Scientist: The target is ribosomal protein L36 from Synechococcus elongatus, or possibly one domain of it, and the binder is a nanobody.

The target sequence is: MSRSEQLQQLILSYYREDADLAAQLAALRYCQISRFWFVLRINCPHASIADRLAAVLPQLRTPIAELRLARHIKLRSPGQRAQLFPVQVPQLDSSSLKGSDRRPE

The starting binder is: QLQLVETGGGLVKPGGSLRLSCVVSGFTYDDSDDAWVRQAPGKELEWVSKISDDGDDIYYEDSVKGRFTISTDNAKNTLYLQMSSLKPEDTAVYYCVRLVYGIGIREYWGQGTQVTVSS

Folding the sequences together gives this model.
């Protein structure tokens, strides 16, 4: 199993017990997934697949955040500008801005 | 558990060259990426260059682009930074960093090596 397939499996298996949520993310199986530093890169073969994943961004974010796989998601497809999303959305409350170090404890 | 040790720093005149090495000891099965980071006196840490495990993705900060070259050996036991056309502004402590991808991300830092560019 390739590194891309391992990451797909890990993310999709987070919703193993919820067929509706798993189906929302099924498009991920068509994408090449890799990590470069704190960025999870999702390279989609078509813009329609990237659009489907962007439409379910909260469901995509949750396993990436819980498993601490990255800090940002970069969503790419041919002919489309890459989209960069934070995995954790900053709160307006200053107490939630503490996770700046490169290694969470 | 990884240990990273930088060597190759020193005093060099403007326009000169240095090659930094970072030897990584220890073992992990997880994928990793490497980087060089520097800190000039009284300044914050600054990314210099990043390289992926397979060498296919490379990033350079604008101020070093065209002058510095990052590379690794095939086993990723050693990370290099070839520095040329050195300027006084490049004076800093240079650190190697390895980012290891498991479930969670772990950072390993070397102790740093001093580079001083001065007449």
């Amino acid at each position: 199993m390739s590194r891309s397939e391992q990451l797909q499996q890990l993310i999709l298996s987070y919703y193993r017990e919820d067929a509706d949520l798993a189906a929302q993310l099924a498009a991920l199986r068509y994408c090449q997934i890799s990590r470069f530093w704190f960025v999870l890169r999702i390279n989609c073969p078509h813009a329609s697949i990237a659009d489907r994943l962007a439409a379910v961004l909260p469901q995509l974010r949750t396993p990436i955040a819980e498993l601490r796989l990255a800090r940002h998601i970069k969503l790419r497809s041919p002919g489309q500008r890459a989209q960069l999303f934070p995995v954790q959305v900053p709160q307006l409350d200053s107490s939630s801005l503490k996770g700046s170090d490169r290694r969470p404890e | 558990q990884l240990q990273l040790v930088e060597t190759g720093g020193g005093l060099v005149k403007p326009g000169g060259s240095l090659r930094l090495s970072c030897v990584v000891s220890g073992f992990t099965y997880d994928d990793s990426d490497d980087a060089w980071v520097r800190q000039a006196p009284g300044k914050e840490l600054e990314w210099v260059s990043k390289i992926s495990d397979d060498g296919d993705d490379i990033y350079y900060e604008d101020s070093v682009k065209g002058r510095f070259t990052i590379s690794t050996d095939n086993a990723k036991n050693t990370l290099y930074l070839q520095m040329s056309s050195l300027k006084p502004e490049d004076t800093a402590v240079y650190y190697c960093v390895r980012l290891v991808y498991g479930i969670g991300i772990r950072e390993y830092w070397g102790q740093g090596t001093q580079v001083t560019v001065s007449s």

Where is the site?

Colleague: It takes in the target's strand residues R35, F36 and R41, helix residues R3 and R102, and loop residues W37, F38, R68 to R71 and R103 to E105. Numbering runs sequentially along each chain, without an antibody scheme. Every structure and outcome here is computed, and none is measured. Each variant is compared with the baseline, meaning the best design so far.

Scientist: Suppose someone swapped I105M and E107L into the binder's CDR3 loop. Would that be an upgrade for binding?

Colleague: Yes, a large predicted upgrade. The starting binder has no reliable placement on the target. Now M105 rests against target F38, L69 and A70, and L107 against target W37 and F38. Nonpolar side chains plausibly suit this greasy patch, though neither replacement can be credited alone. Both carry forward as the baseline.

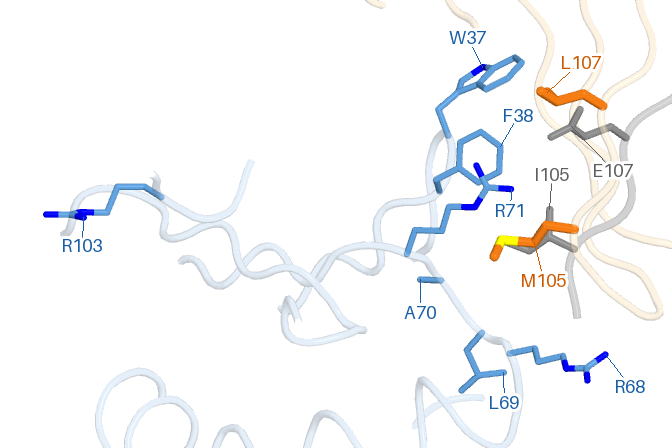
I105M and E107L near target W37, F38, L69 and A70, with old side chains gray, new ones orange and target residues blue. Throughout, dashed lines are the polar contacts of just the one model drawn; a bond that most other predictions lack is treated as absent in the text.

Scientist: Weaker or stronger: the binder with D57Y, in CDR2?

Colleague: Weaker, in the prediction. D57 lies against target F36 and forms a salt bridge with target R41. Tyrosine touches both and adds a hydrogen bond to target S34, but that apparently doesn't repay the lost charge pairing. D57 stays.

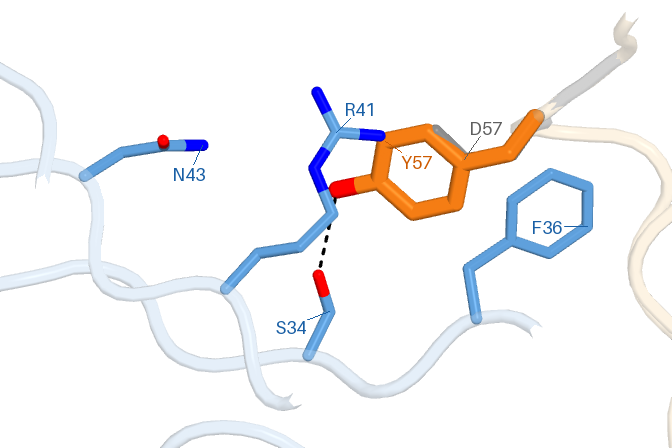
D57Y with target S34, F36, R41 and N43, the baseline overlaid on the variant's pose.

Scientist: Does K50S in CDR2, together with V97A in CDR3, reduce binding to the target?

Colleague: Yes, it sharply reduces predicted binding. Serine keeps lysine's contacts with target F36 and W37 and even hydrogen-bonds to W37, while alanine only grazes the W37 that valine sat against. Elsewhere, binder Y101 gains contact with target W37 and binder I103 with target L67, but binder L107 loses target F38. Two shorter side chains may leave W37 less snugly held, though this pair can't apportion the blame. Neither is kept.

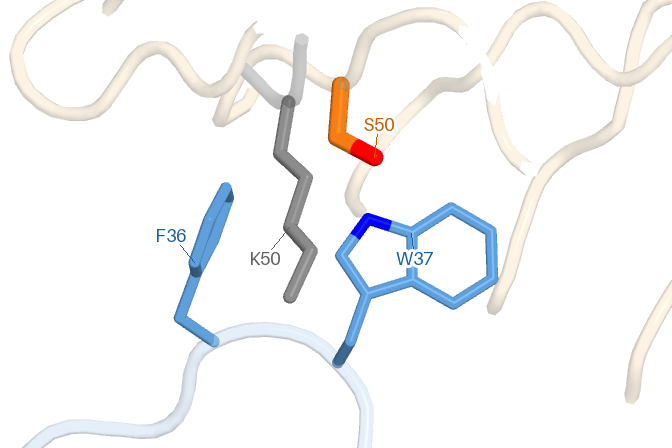
K50S beside target F36 and W37.

Scientist: Would K50S alone strengthen how the binder grips the target?

Colleague: No, it greatly weakens the modelled grip, even with V97 intact. The binder no longer has a dependable pose. Lysine has a long, flexible hydrocarbon stem, and my inference is that it fits against target F36 and W37 in a way serine cannot.

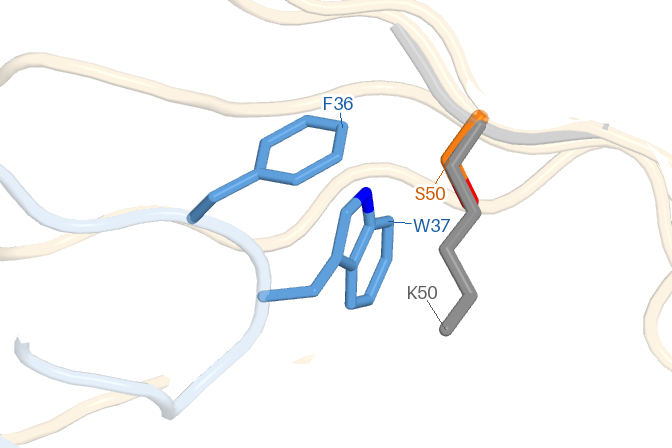
K50S overlaid on the baseline pose, with target F36 and W37.

Scientist: With R98Y, in CDR3, is binding to the target tightened or loosened?

Colleague: Loosened a great deal, by the look of the prediction. Arginine and tyrosine each only brush target W37. The binder shifts its pose, but the direct contacts don't explain the loss. R98 stays.

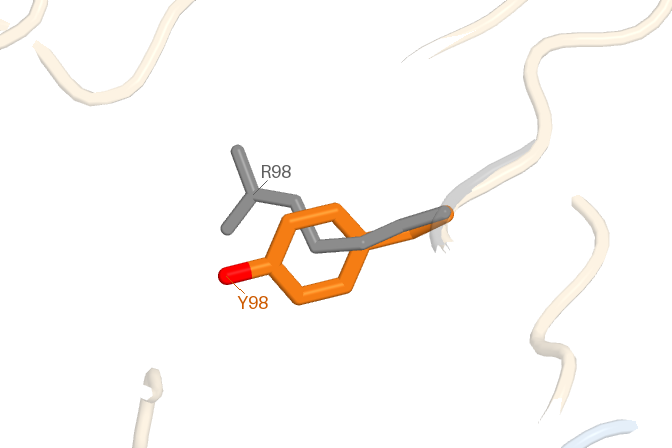
R98Y, the baseline overlaid on the variant's pose, with no target residue near enough to draw.

Scientist: How would D33F, in CDR1, change the interaction with the target?

Colleague: It would be expected to weaken it severely. D33 nestles against target F36 and W37 and hydrogen-bonds to the W37 backbone. Phenylalanine is bulkier and its side chain cannot make that bond, which may be why no convincing complex emerges. The baseline stands.

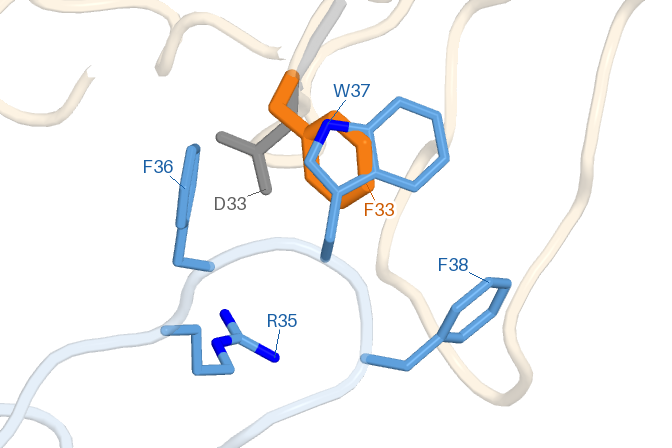
D33F overlaid on the baseline pose, with target R35, F36, W37 and F38.

Scientist: Suppose someone swapped in K50R and D53K, both in CDR2. Would that be an upgrade?

Colleague: No, a steep predicted downgrade, with the binder's placement left uncertain. In the baseline, K50 meets target F36 and W37, and D53 forms a salt bridge with target R3. D53K would turn that attraction into repulsion, and arginine's broad tip may fit poorly at position 50. Either could be responsible, and both are dropped.

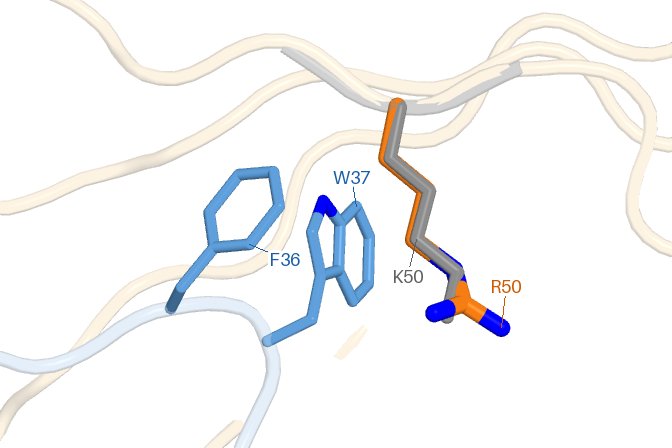
K50R overlaid on the baseline pose, with target F36 and W37.

Scientist: Weaker or stronger: the binder with L99N, in CDR3?

Colleague: Weaker, as computed. Leucine touches both target W37 and F38, whereas asparagine keeps only W37. The pose moves, bringing binder L45 against target L97, binder W47 against target F38, and the backbone of binder G102 into a hydrogen bond with target R35. Even so, a polar amide seems a poorer partner than leucine for two aromatic rings. L99 stays.

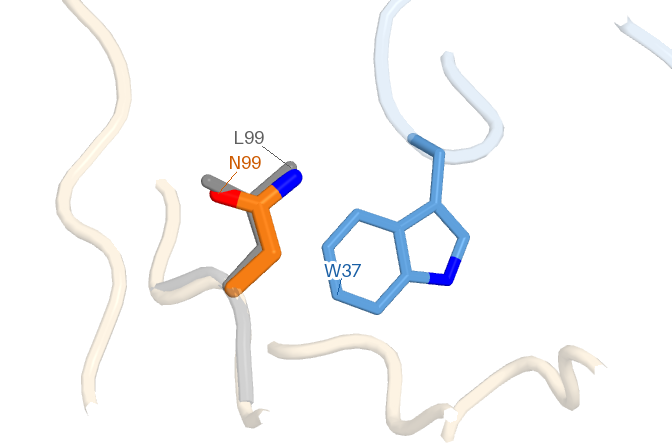
L99N with target W37, the baseline overlaid on the variant's pose.

Scientist: Does S52Y in CDR2, with R98P in CDR3, reduce binding?

Colleague: Yes, predicted binding falls a long way, and no trustworthy pose remains. S52 sits against target F36, while R98 hardly reaches target W37. Tyrosine might crowd F36, and proline might distort the backbone at the base of CDR3, but their effects can't be separated. Neither carries forward.

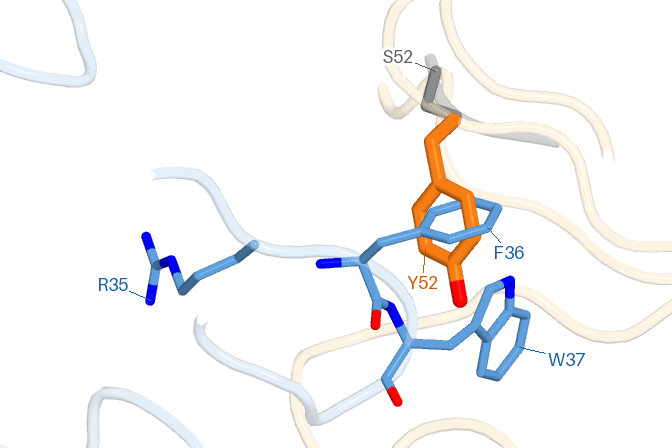
S52Y overlaid on the baseline pose, with target R35, F36 and W37.

Scientist: Would L107T, in CDR3, strengthen the binder's grip?

Colleague: Yes, it strengthens predicted binding. Leucine lies against target W37 and F38, and threonine only skims them, so these contacts don't account for the gain. Threonine is smaller and offers a hydroxyl, which suggests that this position doesn't need a large hydrophobic group. The baseline now carries M105 and T107.

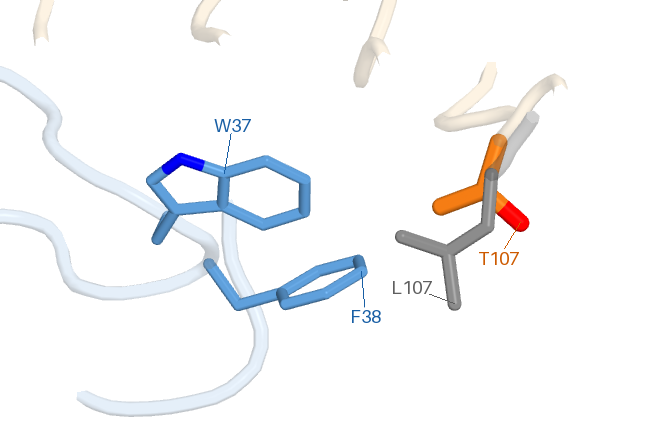
L107T beside target W37 and F38.

Scientist: With S52R in CDR2 and L99F in CDR3, is binding tightened or loosened?

Colleague: Much loosened, going by the model, which can't place this variant with confidence. S52 ordinarily meets target F36, and L99 meets target W37 and F38. Both replacements add bulk, and arginine brings positive charge toward target R3 and R35. Crowding or repulsion is plausible, though neither replacement is isolated. The baseline is unchanged.

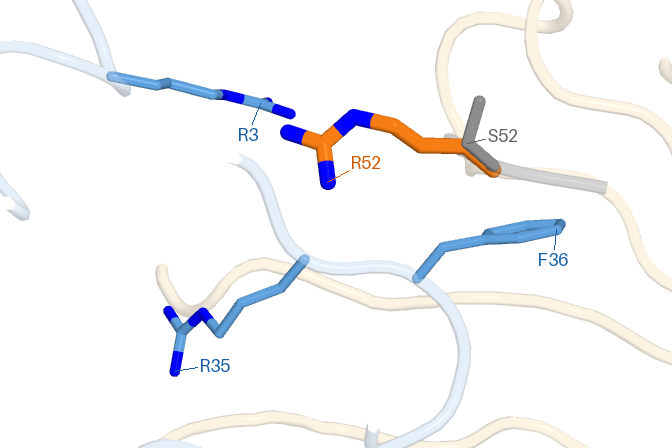
S52R overlaid on the baseline pose, with target R3, R35 and F36.

Scientist: How would A35W in CDR1, plus L99V in CDR3, change the interaction?

Colleague: It would weaken it greatly, according to the prediction, leaving no clear pose. The binder's little A35 sits directly against target W37, where tryptophan may not have room. Valine also has less reach than leucine toward target W37 and F38. Either could matter, and neither is retained.

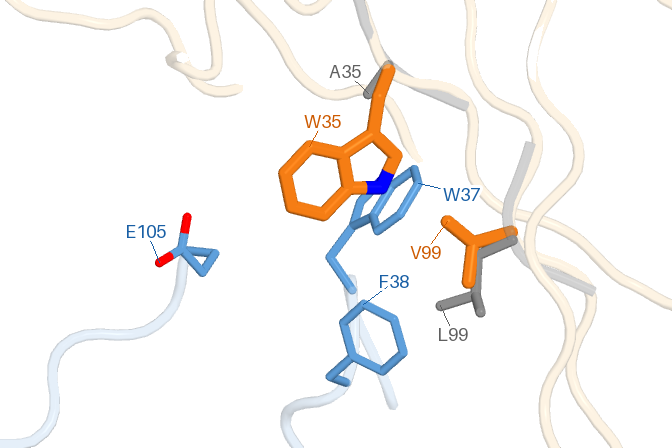
A35W and L99V overlaid on the baseline pose, with target W37, F38 and E105.

Scientist: Suppose someone swapped K50Y into CDR2. Would that be an upgrade?

Colleague: No, a large computed downgrade. An aromatic ring might seem a natural partner for target F36 and W37, which lysine touches, yet the binder loses its defined placement. A rigid ring probably can't follow the path of lysine's slender chain.

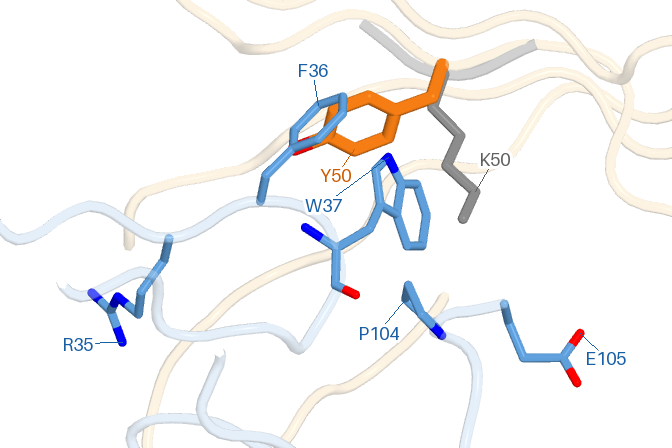
K50Y overlaid on the baseline pose, with target R35, F36, W37, P104 and E105.

Scientist: Weaker or stronger: the binder with S32Y, in CDR1?

Colleague: Stronger, as modelled. Neither serine nor tyrosine makes a consistent contact with the target, so the contacts offer no explanation. Tyrosine might help shape the surrounding loop, but that is conjecture. Y32 joins the baseline.

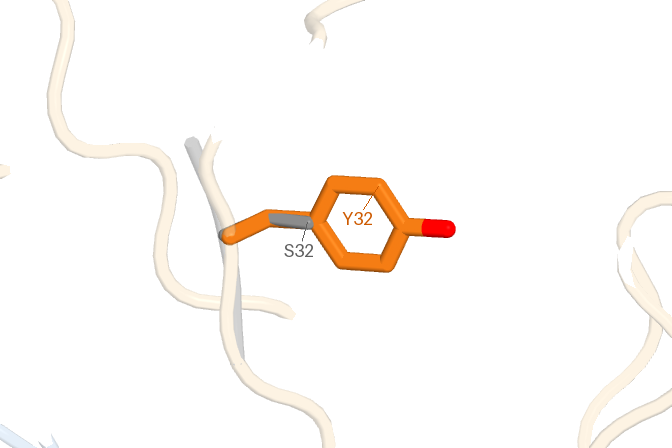
S32Y, the preceding design overlaid on the variant's pose, with no target residue near enough to draw.

Scientist: Does K50W, in CDR2, reduce binding?

Colleague: Yes, it heavily reduces predicted binding. Where lysine lay along target F36 and W37, tryptophan yields no reliable arrangement. With serine and tyrosine also faring badly, the position seems to need lysine's particular shape, and perhaps its charge. K50 stays.

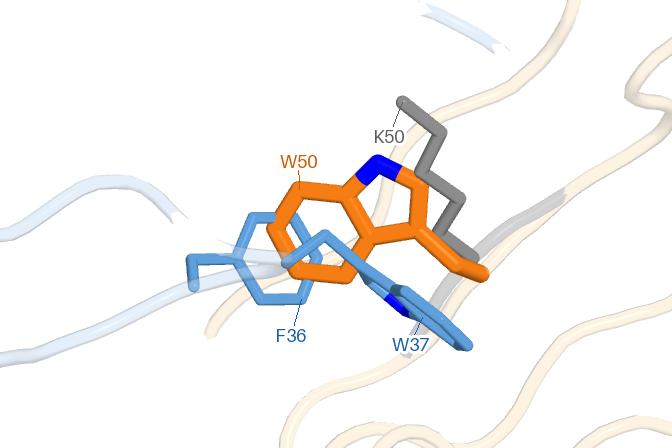
K50W overlaid on the baseline pose, with target F36 and W37.

Scientist: Would G104R, in CDR3, strengthen how the binder grips the target?

Colleague: No, it weakens the predicted grip. Glycine makes only glancing contact with target R68, and arginine puts a second positive charge close to it. Repulsion is the likely cost, perhaps along with lost backbone flexibility. G104 remains.

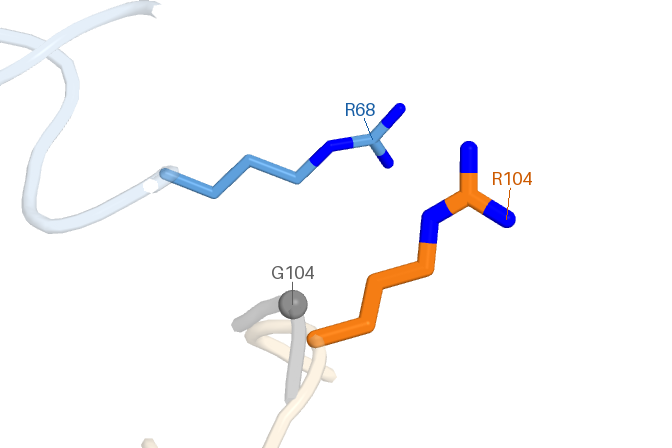
G104R beside target R68.

Scientist: With D57I, in CDR2, is binding tightened or loosened?

Colleague: Loosened, by the look of the model. Isoleucine still touches target F36 and R41 but can't form aspartate's salt bridge with R41. Tyrosine shares that shortcoming, so the negative charge appears to be what counts. The baseline keeps D57.

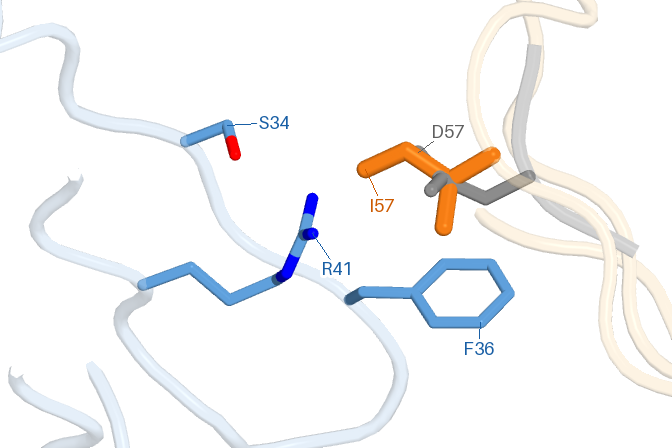
D57I beside target S34, F36 and R41.

Scientist: How would A35Y, in CDR1, change the interaction with the target?

Colleague: It would be expected to weaken it drastically. Alanine's methyl group fits against target W37, and with tyrosine there is no credible pose. This replacement comes alone, so it supports the idea that the position has little room to spare. A35 stays.

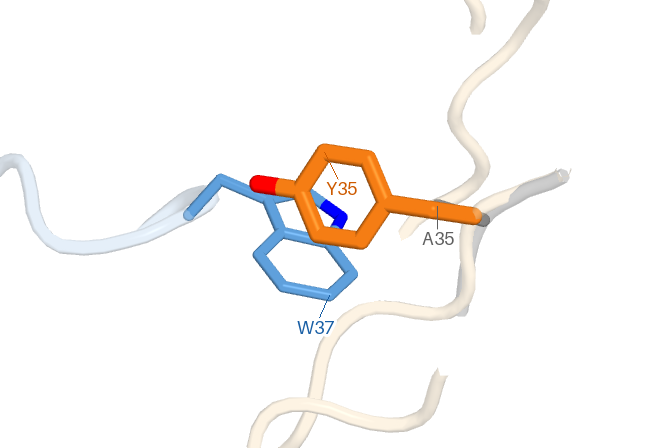
A35Y overlaid on the baseline pose, with target W37.

Scientist: Which design comes out best overall?

Colleague: The one that differs from the start by S32Y, I105M and E107T. It is predicted to bind far better than the start, with a confidently modelled interface.

Its sequence is: QLQLVETGGGLVKPGGSLRLSCVVSGFTYDDYDDAWVRQAPGKELEWVSKISDDGDDIYYEDSVKGRFTISTDNAKNTLYLQMSSLKPEDTAVYYCVRLVYGIGMRTYWGQGTQVTVSS

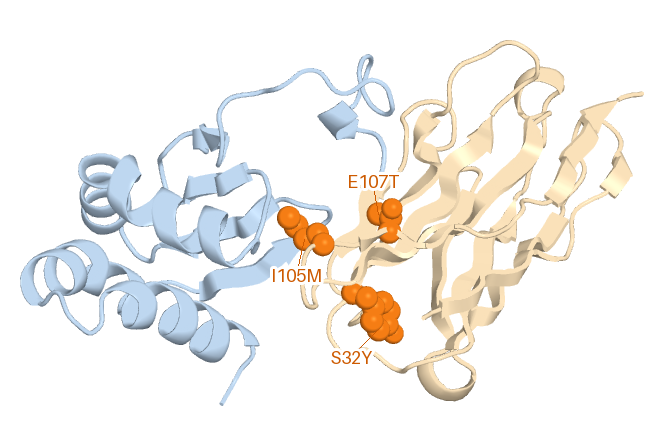
The whole final complex, target pale blue and binder pale orange, with the side chains changed by S32Y, I105M and E107T as orange spheres.

Scientist: So what does this target want from a binder?

Colleague: The predictions favor a close fit around its aromatic F36, W37 and F38. Binder D33, K50, S52 and D57 meet F36; binder D33, A35, W47, K50, V97 and L99 surround W37; and binder L99 and M105 cover F38, with M105 extending to target L69 and A70. Binder D33, Y101 and the backbone of D34 add hydrogen bonds to this stretch.

Around it, they favor acidic side chains facing the target's arginines: binder D31 pairs with R3 and R35, D53 with R3, and D57 with R41. The target's tail is held too, with binder framework residues V37, W47 and W109 against target P104, and binder T107 hydrogen-bonding to the backbone of target E105 in the final model.

On the binder, then, the predicted preferences are a small residue at 35, lysine at 50, aspartate at 33 and 57, and aliphatic chains at 99 and probably 105. Threonine beats leucine at 107, and Y32 and R98 are favored for reasons the contacts don't reveal. The things to avoid are bulky rings at 33, 35 and 50, shortening 50 to serine, losing the charge at 57, and putting a positive charge beside target R68. Enlarging 52, reversing the charge at 53 and shrinking 97 also look risky, though that evidence comes only from paired replacements.